User: The target is an S1 motif domain-containing protein from Bacteroidota, possibly just one domain of it: MCRIRLSERRNRDLASIMGTSVMLAPADVNNITNFGCFVDIGIKESGLVHISNLSDTFVSDVNAIVTLQQHVIVKVLEVDIARKRIQLSLNRE

The starting design is a 65-residue minibinder: QPPLSLEELKSNMSKIFKELYQNGASEKTIKKYEKTVEEMEKQGYKKEAESYKKDFELEMKILNQ

Predicted starting complex, target first:
């Protein structure tokens, strides 16, 4: 989904994610918690996939859905540049 | 009033941590977190409370990057 130029190939920032109309992004799970997981989407800031956004069915255990370093595709729900927050979903629909 | 079940306490925590991420560590939200940890401990869910304390440390670290 994301286009990568040679000059921007690995250090995208939060503002560029907002400006690209990106709906889906590749990500790597870098932390798992009881309330969701944090993922690396190719920028400095980690994004959060909250437990409510891991599946369209009820999830009681985040470890049942994702594992550390797992490659996933996430949908970008909301970006807050001022707070440096990225809300993401594993539900593509 | 009956005490909240473990699953209700976990659900409340998930909402609290979402609120912390979205809005930052306001005094109000931190108090909600602390009260919920205290309730978990009072009801004997000490392992679960410790797990959420580790989650809190991680989230604060991430928010302060």
């Amino acid at each position: 989904m994301c286009r990568i130029r040679l000059s921007e190939r690995r250090n995208r920032d939060l503002a560029s994610i907002m400006g690209t109309s990106v709906m889906l992004a590749p990500a790597d799970v870098n932390n798992i918690t009881n309330f969701g997981c944090f993922v690396d989407i190719g920028i400095k800031e980690s994004g959060l996939v909250h437990i409510s956004n891991l599946s369209d069915t009820f999830v009681s255990d985040v470890n049942a859905i994702v594992t550390l370093q797992q490659h996933v595709i996430v949908k970008v729900l909301e970006v807050d540049i001022a707070r440096k927050r990225i809300q993401l979903s594993l539900n593509r629909e | 009033q009956p005490p909240l079940s473990l699953e209700e306490l976990k659900s409340n925590m998930s909402k609290i941590f979402k609120e912390l991420y979205q809005n930052g560590a306001s005094e109000k939200t931190i108090k909600k977190y602390e009260k919920t940890v205290e309730e978990m401990e009072k009801q004997g869910y000490k392992k679960e409370a410790e797990s959420y304390k580790k989650d809190f440390e991680l989230e604060m670290k991430i928010l302060n990057q």

How does it sit on the target?

Model: It uses helices 1 and 3. From binder helix 1, Ser14 and Lys18 meet target His50, Phe17 rests on target Phe35, and Tyr21 lies against target Phe38, Leu48, Arg85 and Ile86. Binder Gln22 and Asn23 hydrogen-bond to target Gln87 and Arg83, respectively.

From binder helix 3, Ser51, Tyr52 and Asp55 gather around target Asn34, while binder Leu58, Glu59, Ile62 and Leu63 touch target Asn31, Phe35, Phe38 and Arg85 in turn. All structures and binding changes here are computed, not measured.

User: Does Tyr21Glu in the binder do anything to binding at all?

Model: Yes, it greatly weakens predicted binding. Tyrosine covers target Phe38 and Leu48 and hydrogen-bonds to the backbone of target Ile86. Trading that ring for a short, charged side chain probably costs more than this design can afford, though the variant cannot be placed reliably enough to tell.

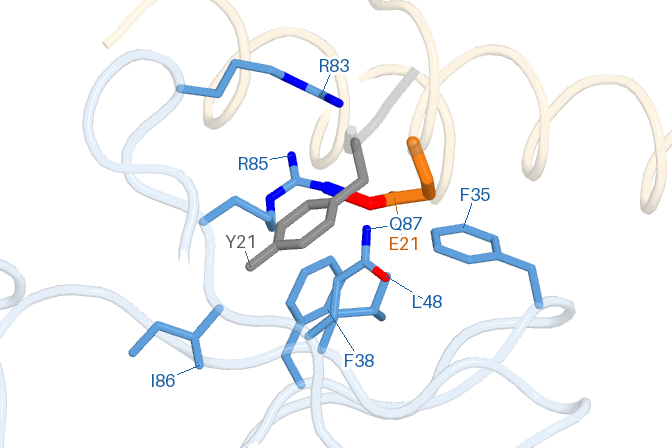
Tyr21Glu, with the old side chain gray, the new one orange, and target residues including Phe38, Leu48 and Arg85 blue. The close-ups each come from a single predicted structure, whose polar contacts are dashed; a bond that most other predictions lack is treated as absent in the text.

User: Does Ser51His make this a weaker binder?

Model: Yes, it is predicted to be much weaker. The small serine hydrogen-bonds to Asn34 in a target loop. A bulky histidine may be unable to keep that geometry, but there is no dependable bound structure to check.

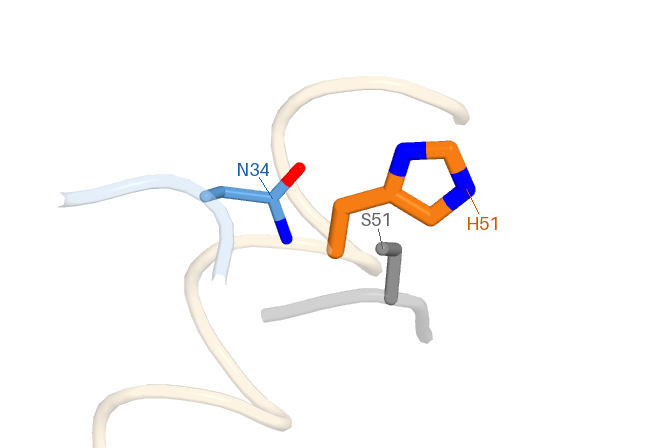
Ser51His beside target Asn34.

User: Does Tyr21Phe undermine what the running best, still the starting design, does well?

Model: Yes, severely, in the prediction. The ring still lies against target Phe38 and Leu48, but the hydrogen bonds to target Ile86 and Arg85 disappear, and binder Glu59 leaves target Phe35. Phenylalanine lacks only the hydroxyl, which suggests that this position needs a polar attachment as well as packing.

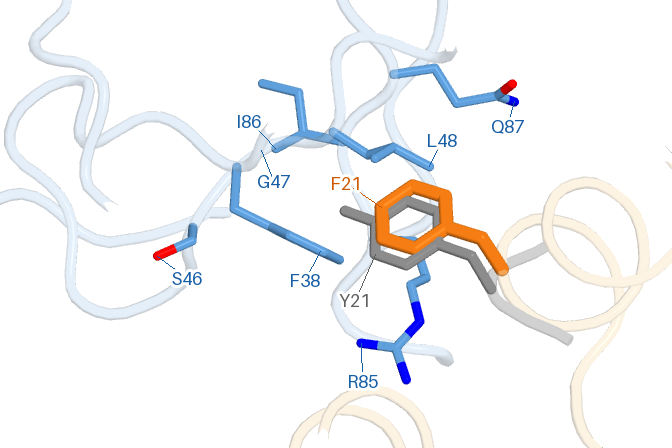
Tyr21Phe among target Phe38, Leu48, Arg85 and Ile86.

User: Is Lys18Leu/Lys46Leu favourable or unfavourable for binding?

Model: Favourable, as modelled, and this variant becomes the running best. Binder residue 18 leans on target His50 before and after, and leucine may suit that ring better than a flexible, charged lysine. Binder residue 46, in helix 3, has no lasting target contact either way, but could affect the binder's own fold. Neither mutation can be credited alone.

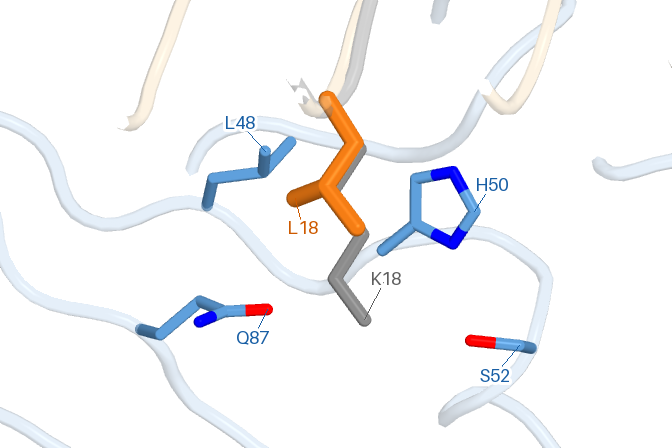
Lys18Leu near target Leu48 and His50.

User: Imagine a variant that differs from the running best only by Tyr21Trp. How would its affinity compare?

Model: Its expected affinity is lower. Tryptophan keeps target Phe38, Leu48 and Arg85 and reaches target Ser46 and Gly47, but gives up target Ile86 and both hydrogen bonds. The larger ring apparently cannot make up for those polar links.

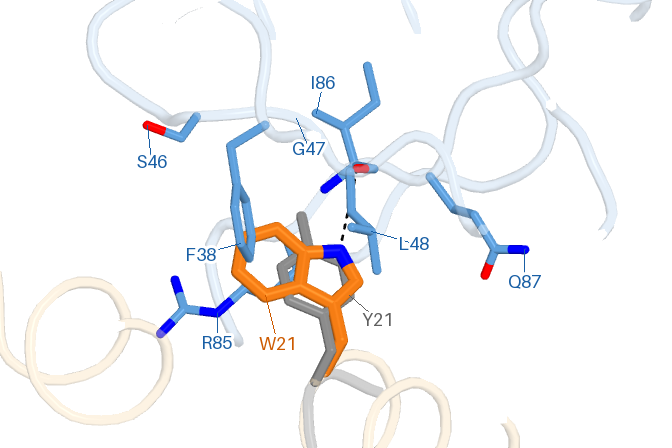
Tyr21Trp with target Phe38, Ser46, Gly47 and Leu48.

User: Does Tyr52Gly affect binding at all?

Model: Yes, computed binding falls sharply. Tyrosine rests against target Asn34, which glycine hardly reaches, and a new contact between binder Ser14 and target Phe35 does not compensate. Glycine's flexibility may also loosen helix 3.

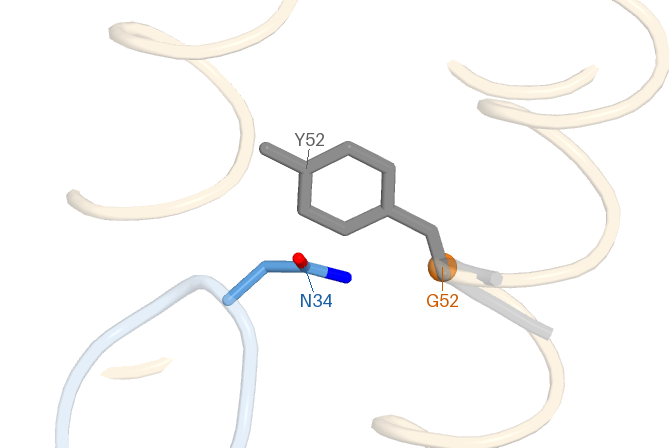
Tyr52Gly beside target Asn34.

User: Does Tyr21Glu weaken the binder now that it carries Leu18 and Leu46?

Model: No, it is predicted to bind more strongly, and the mutation joins the running best. Glutamate gives up target Phe38 and Ile86, keeps target Leu48, and forms a salt bridge with target Arg85. Binder Leu20 and Glu21 gain backbone hydrogen bonds to target Arg83, while binder Asn23 loses its own and binder Glu59 slips off target Phe35.

Charge pairing plausibly replaces tyrosine's polar attachment. Since the same mutation fares badly in the starting design, its benefit seems to depend on one or both new leucines, for reasons the contacts do not reveal.

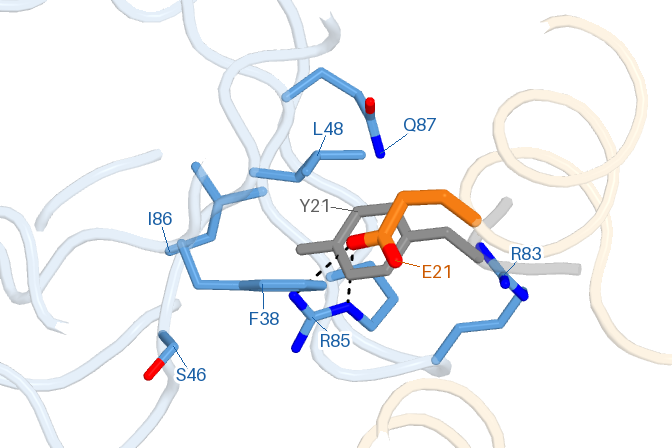
Tyr21Glu with target Leu48, Arg83 and Arg85.

User: Does Ser51Tyr/Asp55Tyr undermine what the running best does well?

Model: Yes, it badly undermines modelled binding. Both original residues hydrogen-bond to target Asn34, and the aspartate also fits against target Thr33 and Phe35. Two large rings probably crowd this loop, but the variant's placement is uncertain and the blame cannot be divided.

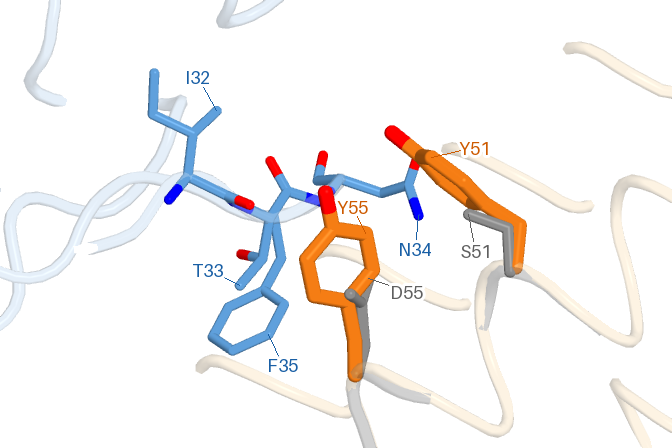
Ser51Tyr/Asp55Tyr laid onto the earlier design's pose, near target Thr33, Asn34 and Phe35.

User: Would you call Gln22Thr/Ile62Thr favourable or unfavourable?

Model: Strongly unfavourable, by prediction. Binder Gln22 makes a backbone hydrogen bond to target Arg83, and binder Ile62 touches target Phe38 and Arg85. Threonine offers less nonpolar surface than isoleucine and suits helices less than glutamine. Either could matter, and no trustworthy complex emerges to distinguish them.

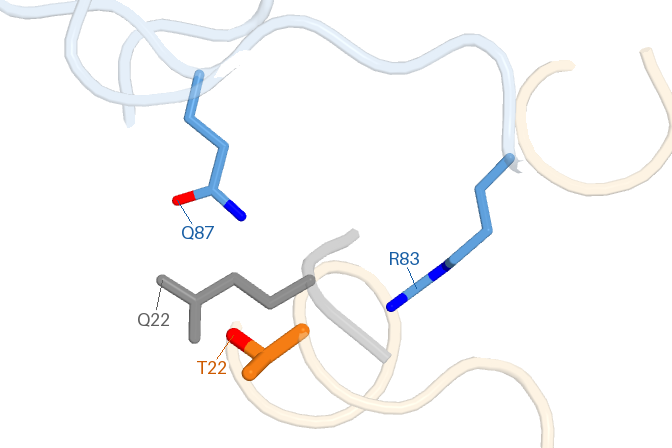
Gln22Thr near target Arg83 and Gln87.

User: Suppose the only change is Glu59Met. How would affinity compare?

Model: Predicted affinity is higher, making this the running best. Glutamate only grazes target Phe35 and Phe38, whereas methionine settles against both. A flexible, nonpolar side chain likely suits these rings better than a carboxylate does. Target Gln87 also gains a contact with binder Glu21 and a hydrogen bond with binder Gln22.

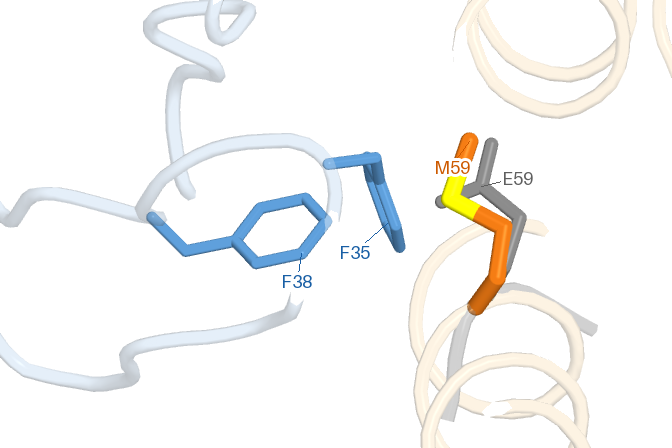
Glu59Met beside target Phe35 and Phe38.

User: Does Ile62Leu do anything to binding?

Model: Yes, it weakens computed binding a great deal. Leucine still touches target Phe38, but binder Met59 loses its contact with that ring. Moving the side chain's branch point seems to disturb how these helix 3 neighbours share the surface.

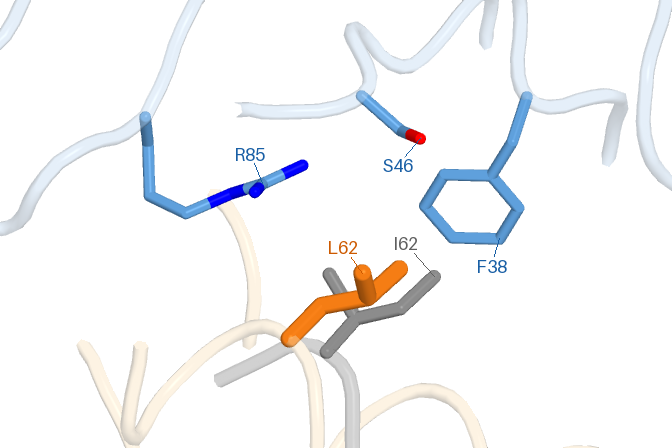
Ile62Leu with target Phe38, Ser46 and Arg85.

User: Does Phe17Ile make it a weaker binder?

Model: Yes, far weaker in the model. Binder Phe17 meets target Phe35, ring against ring. The shorter, branched isoleucine may fail to fill that space, although its own contacts cannot be assigned with confidence.

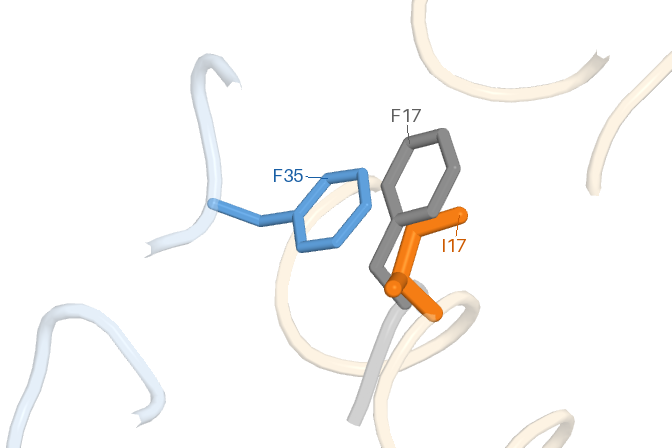
Phe17Ile beside target Phe35.

User: Does Gly24Asp undercut the running best?

Model: Yes, the predicted loss is large. This binder loop glycine only brushes target Arg83, and aspartate adds a salt bridge to target Arg85. However, binder Leu20 loses its hydrogen bond to target Arg83, and binder Glu21 and Gln22 let go of target Gln87. The new charge pair, or the loss of glycine's backbone freedom, may shift the end of helix 1.

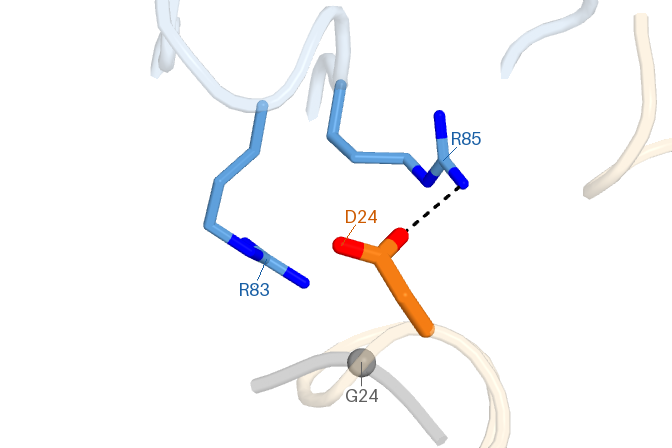
Gly24Asp near target Arg83 and Arg85.

User: Is Asp55Phe favourable or unfavourable?

Model: Very unfavourable for expected binding. Aspartate hydrogen-bonds to both the side chain and the backbone of target Asn34, and a phenyl ring can do neither. The variant has no convincing bound arrangement, but together with the earlier tyrosine here, it suggests that this site needs something small and polar.

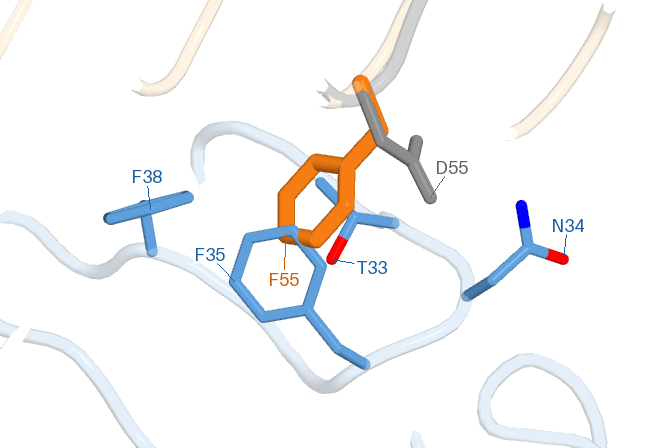
Asp55Phe laid onto the earlier design's pose, near target Thr33, Asn34 and Phe35.

User: Picture the running best with only Asn23Gln changed. How would its affinity compare?

Model: Predicted affinity is roughly unchanged, and the mutation is not carried forward. Both amides merely skim target Arg83 from the end of helix 1, so the extra length seems to add little.

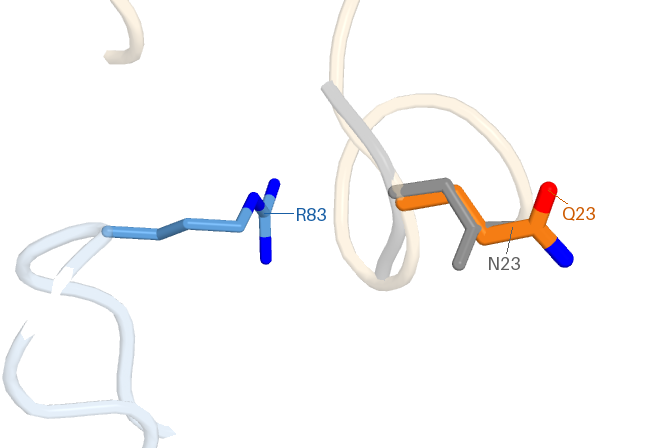
Asn23Gln beside target Arg83.

User: Does Asn23Glu/Met59Ile have any effect on binding?

Model: Yes, modelled binding is much weaker. Binder residue 23 still scarcely meets target Arg83, despite now carrying the opposite charge. Binder Ile59 keeps target Phe35 but misses target Phe38, and binder Glu21 loses target Gln87. Isoleucine's shorter reach is a plausible cause, though this variant does not isolate it.

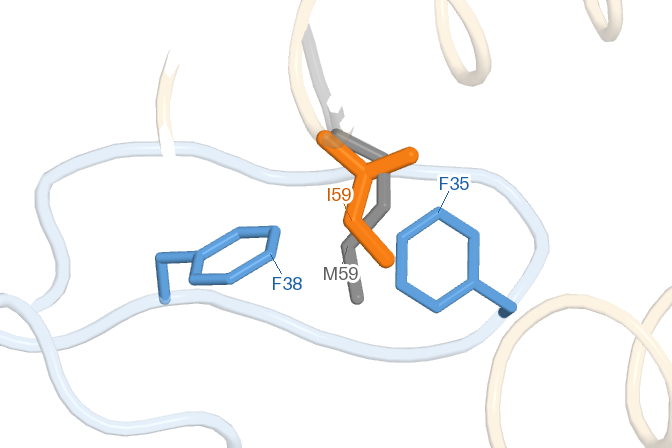
Met59Ile beside target Phe35 and Phe38.

User: Does Leu58Glu leave the binder weaker?

Model: Yes, it is computed to be far weaker. Leucine, in helix 3, lies against Asn31 and Phe38 on the target's strands. Glutamate would presumably bring a charge onto a partly nonpolar surface, though where this variant sits is unclear.

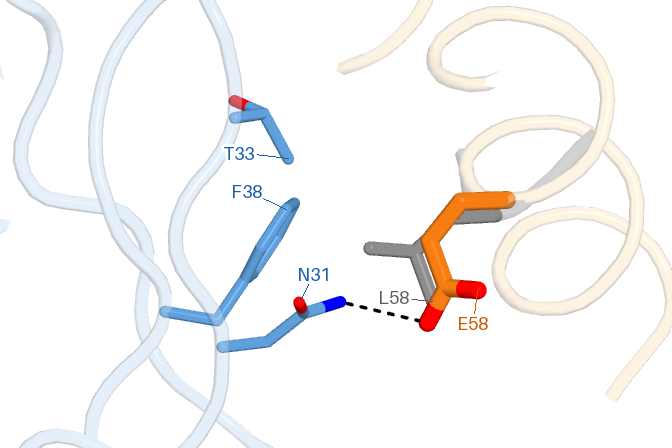
Leu58Glu near target Asn31, Thr33 and Phe38.

User: Which design is best overall?

Model: The one carrying Lys18Leu/Tyr21Glu/Lys46Leu/Glu59Met, which has a confidently modelled interface and is predicted to bind far better than the start: QPPLSLEELKSNMSKIFLELEQNGASEKTIKKYEKTVEEMEKQGYLKEAESYKKDFELMMKILNQ

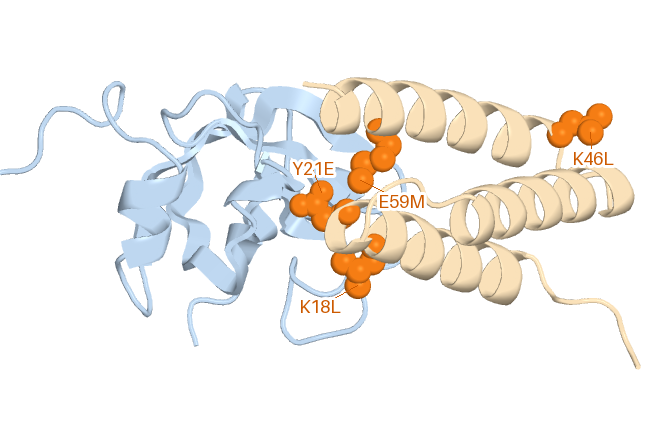
The whole final complex, with the target pale blue, the binder pale orange, and side chains that differ from the start as orange spheres.

User: What does this target want from a binder?

Model: The predictions favour well-fitted nonpolar cover for target Phe35 and Phe38, supplied by binder Phe17, Leu58, Met59 and Ile62. Shape appears to matter as much as hydrophobicity, with methionine spanning both rings. Around target Asn34, they favour small hydrogen-bonding residues at binder positions 51 and 55, flanked by the ring of binder Tyr52.

Near target Arg83, Arg85 and Gln87, they favour polar links from the end of binder helix 1. Binder Glu21 supplies a salt bridge there, but it beats tyrosine only in the design that also carries Leu18, against target His50, and Leu46.

They disfavour bulky rings at binder positions 51 and 55, glycine at 52, and negative charge at 58 or 59. They also disfavour nonpolar swaps that change the shape at 17 or 62, and an aspartate at 24 that gains a salt bridge while neighbouring hydrogen bonds are lost.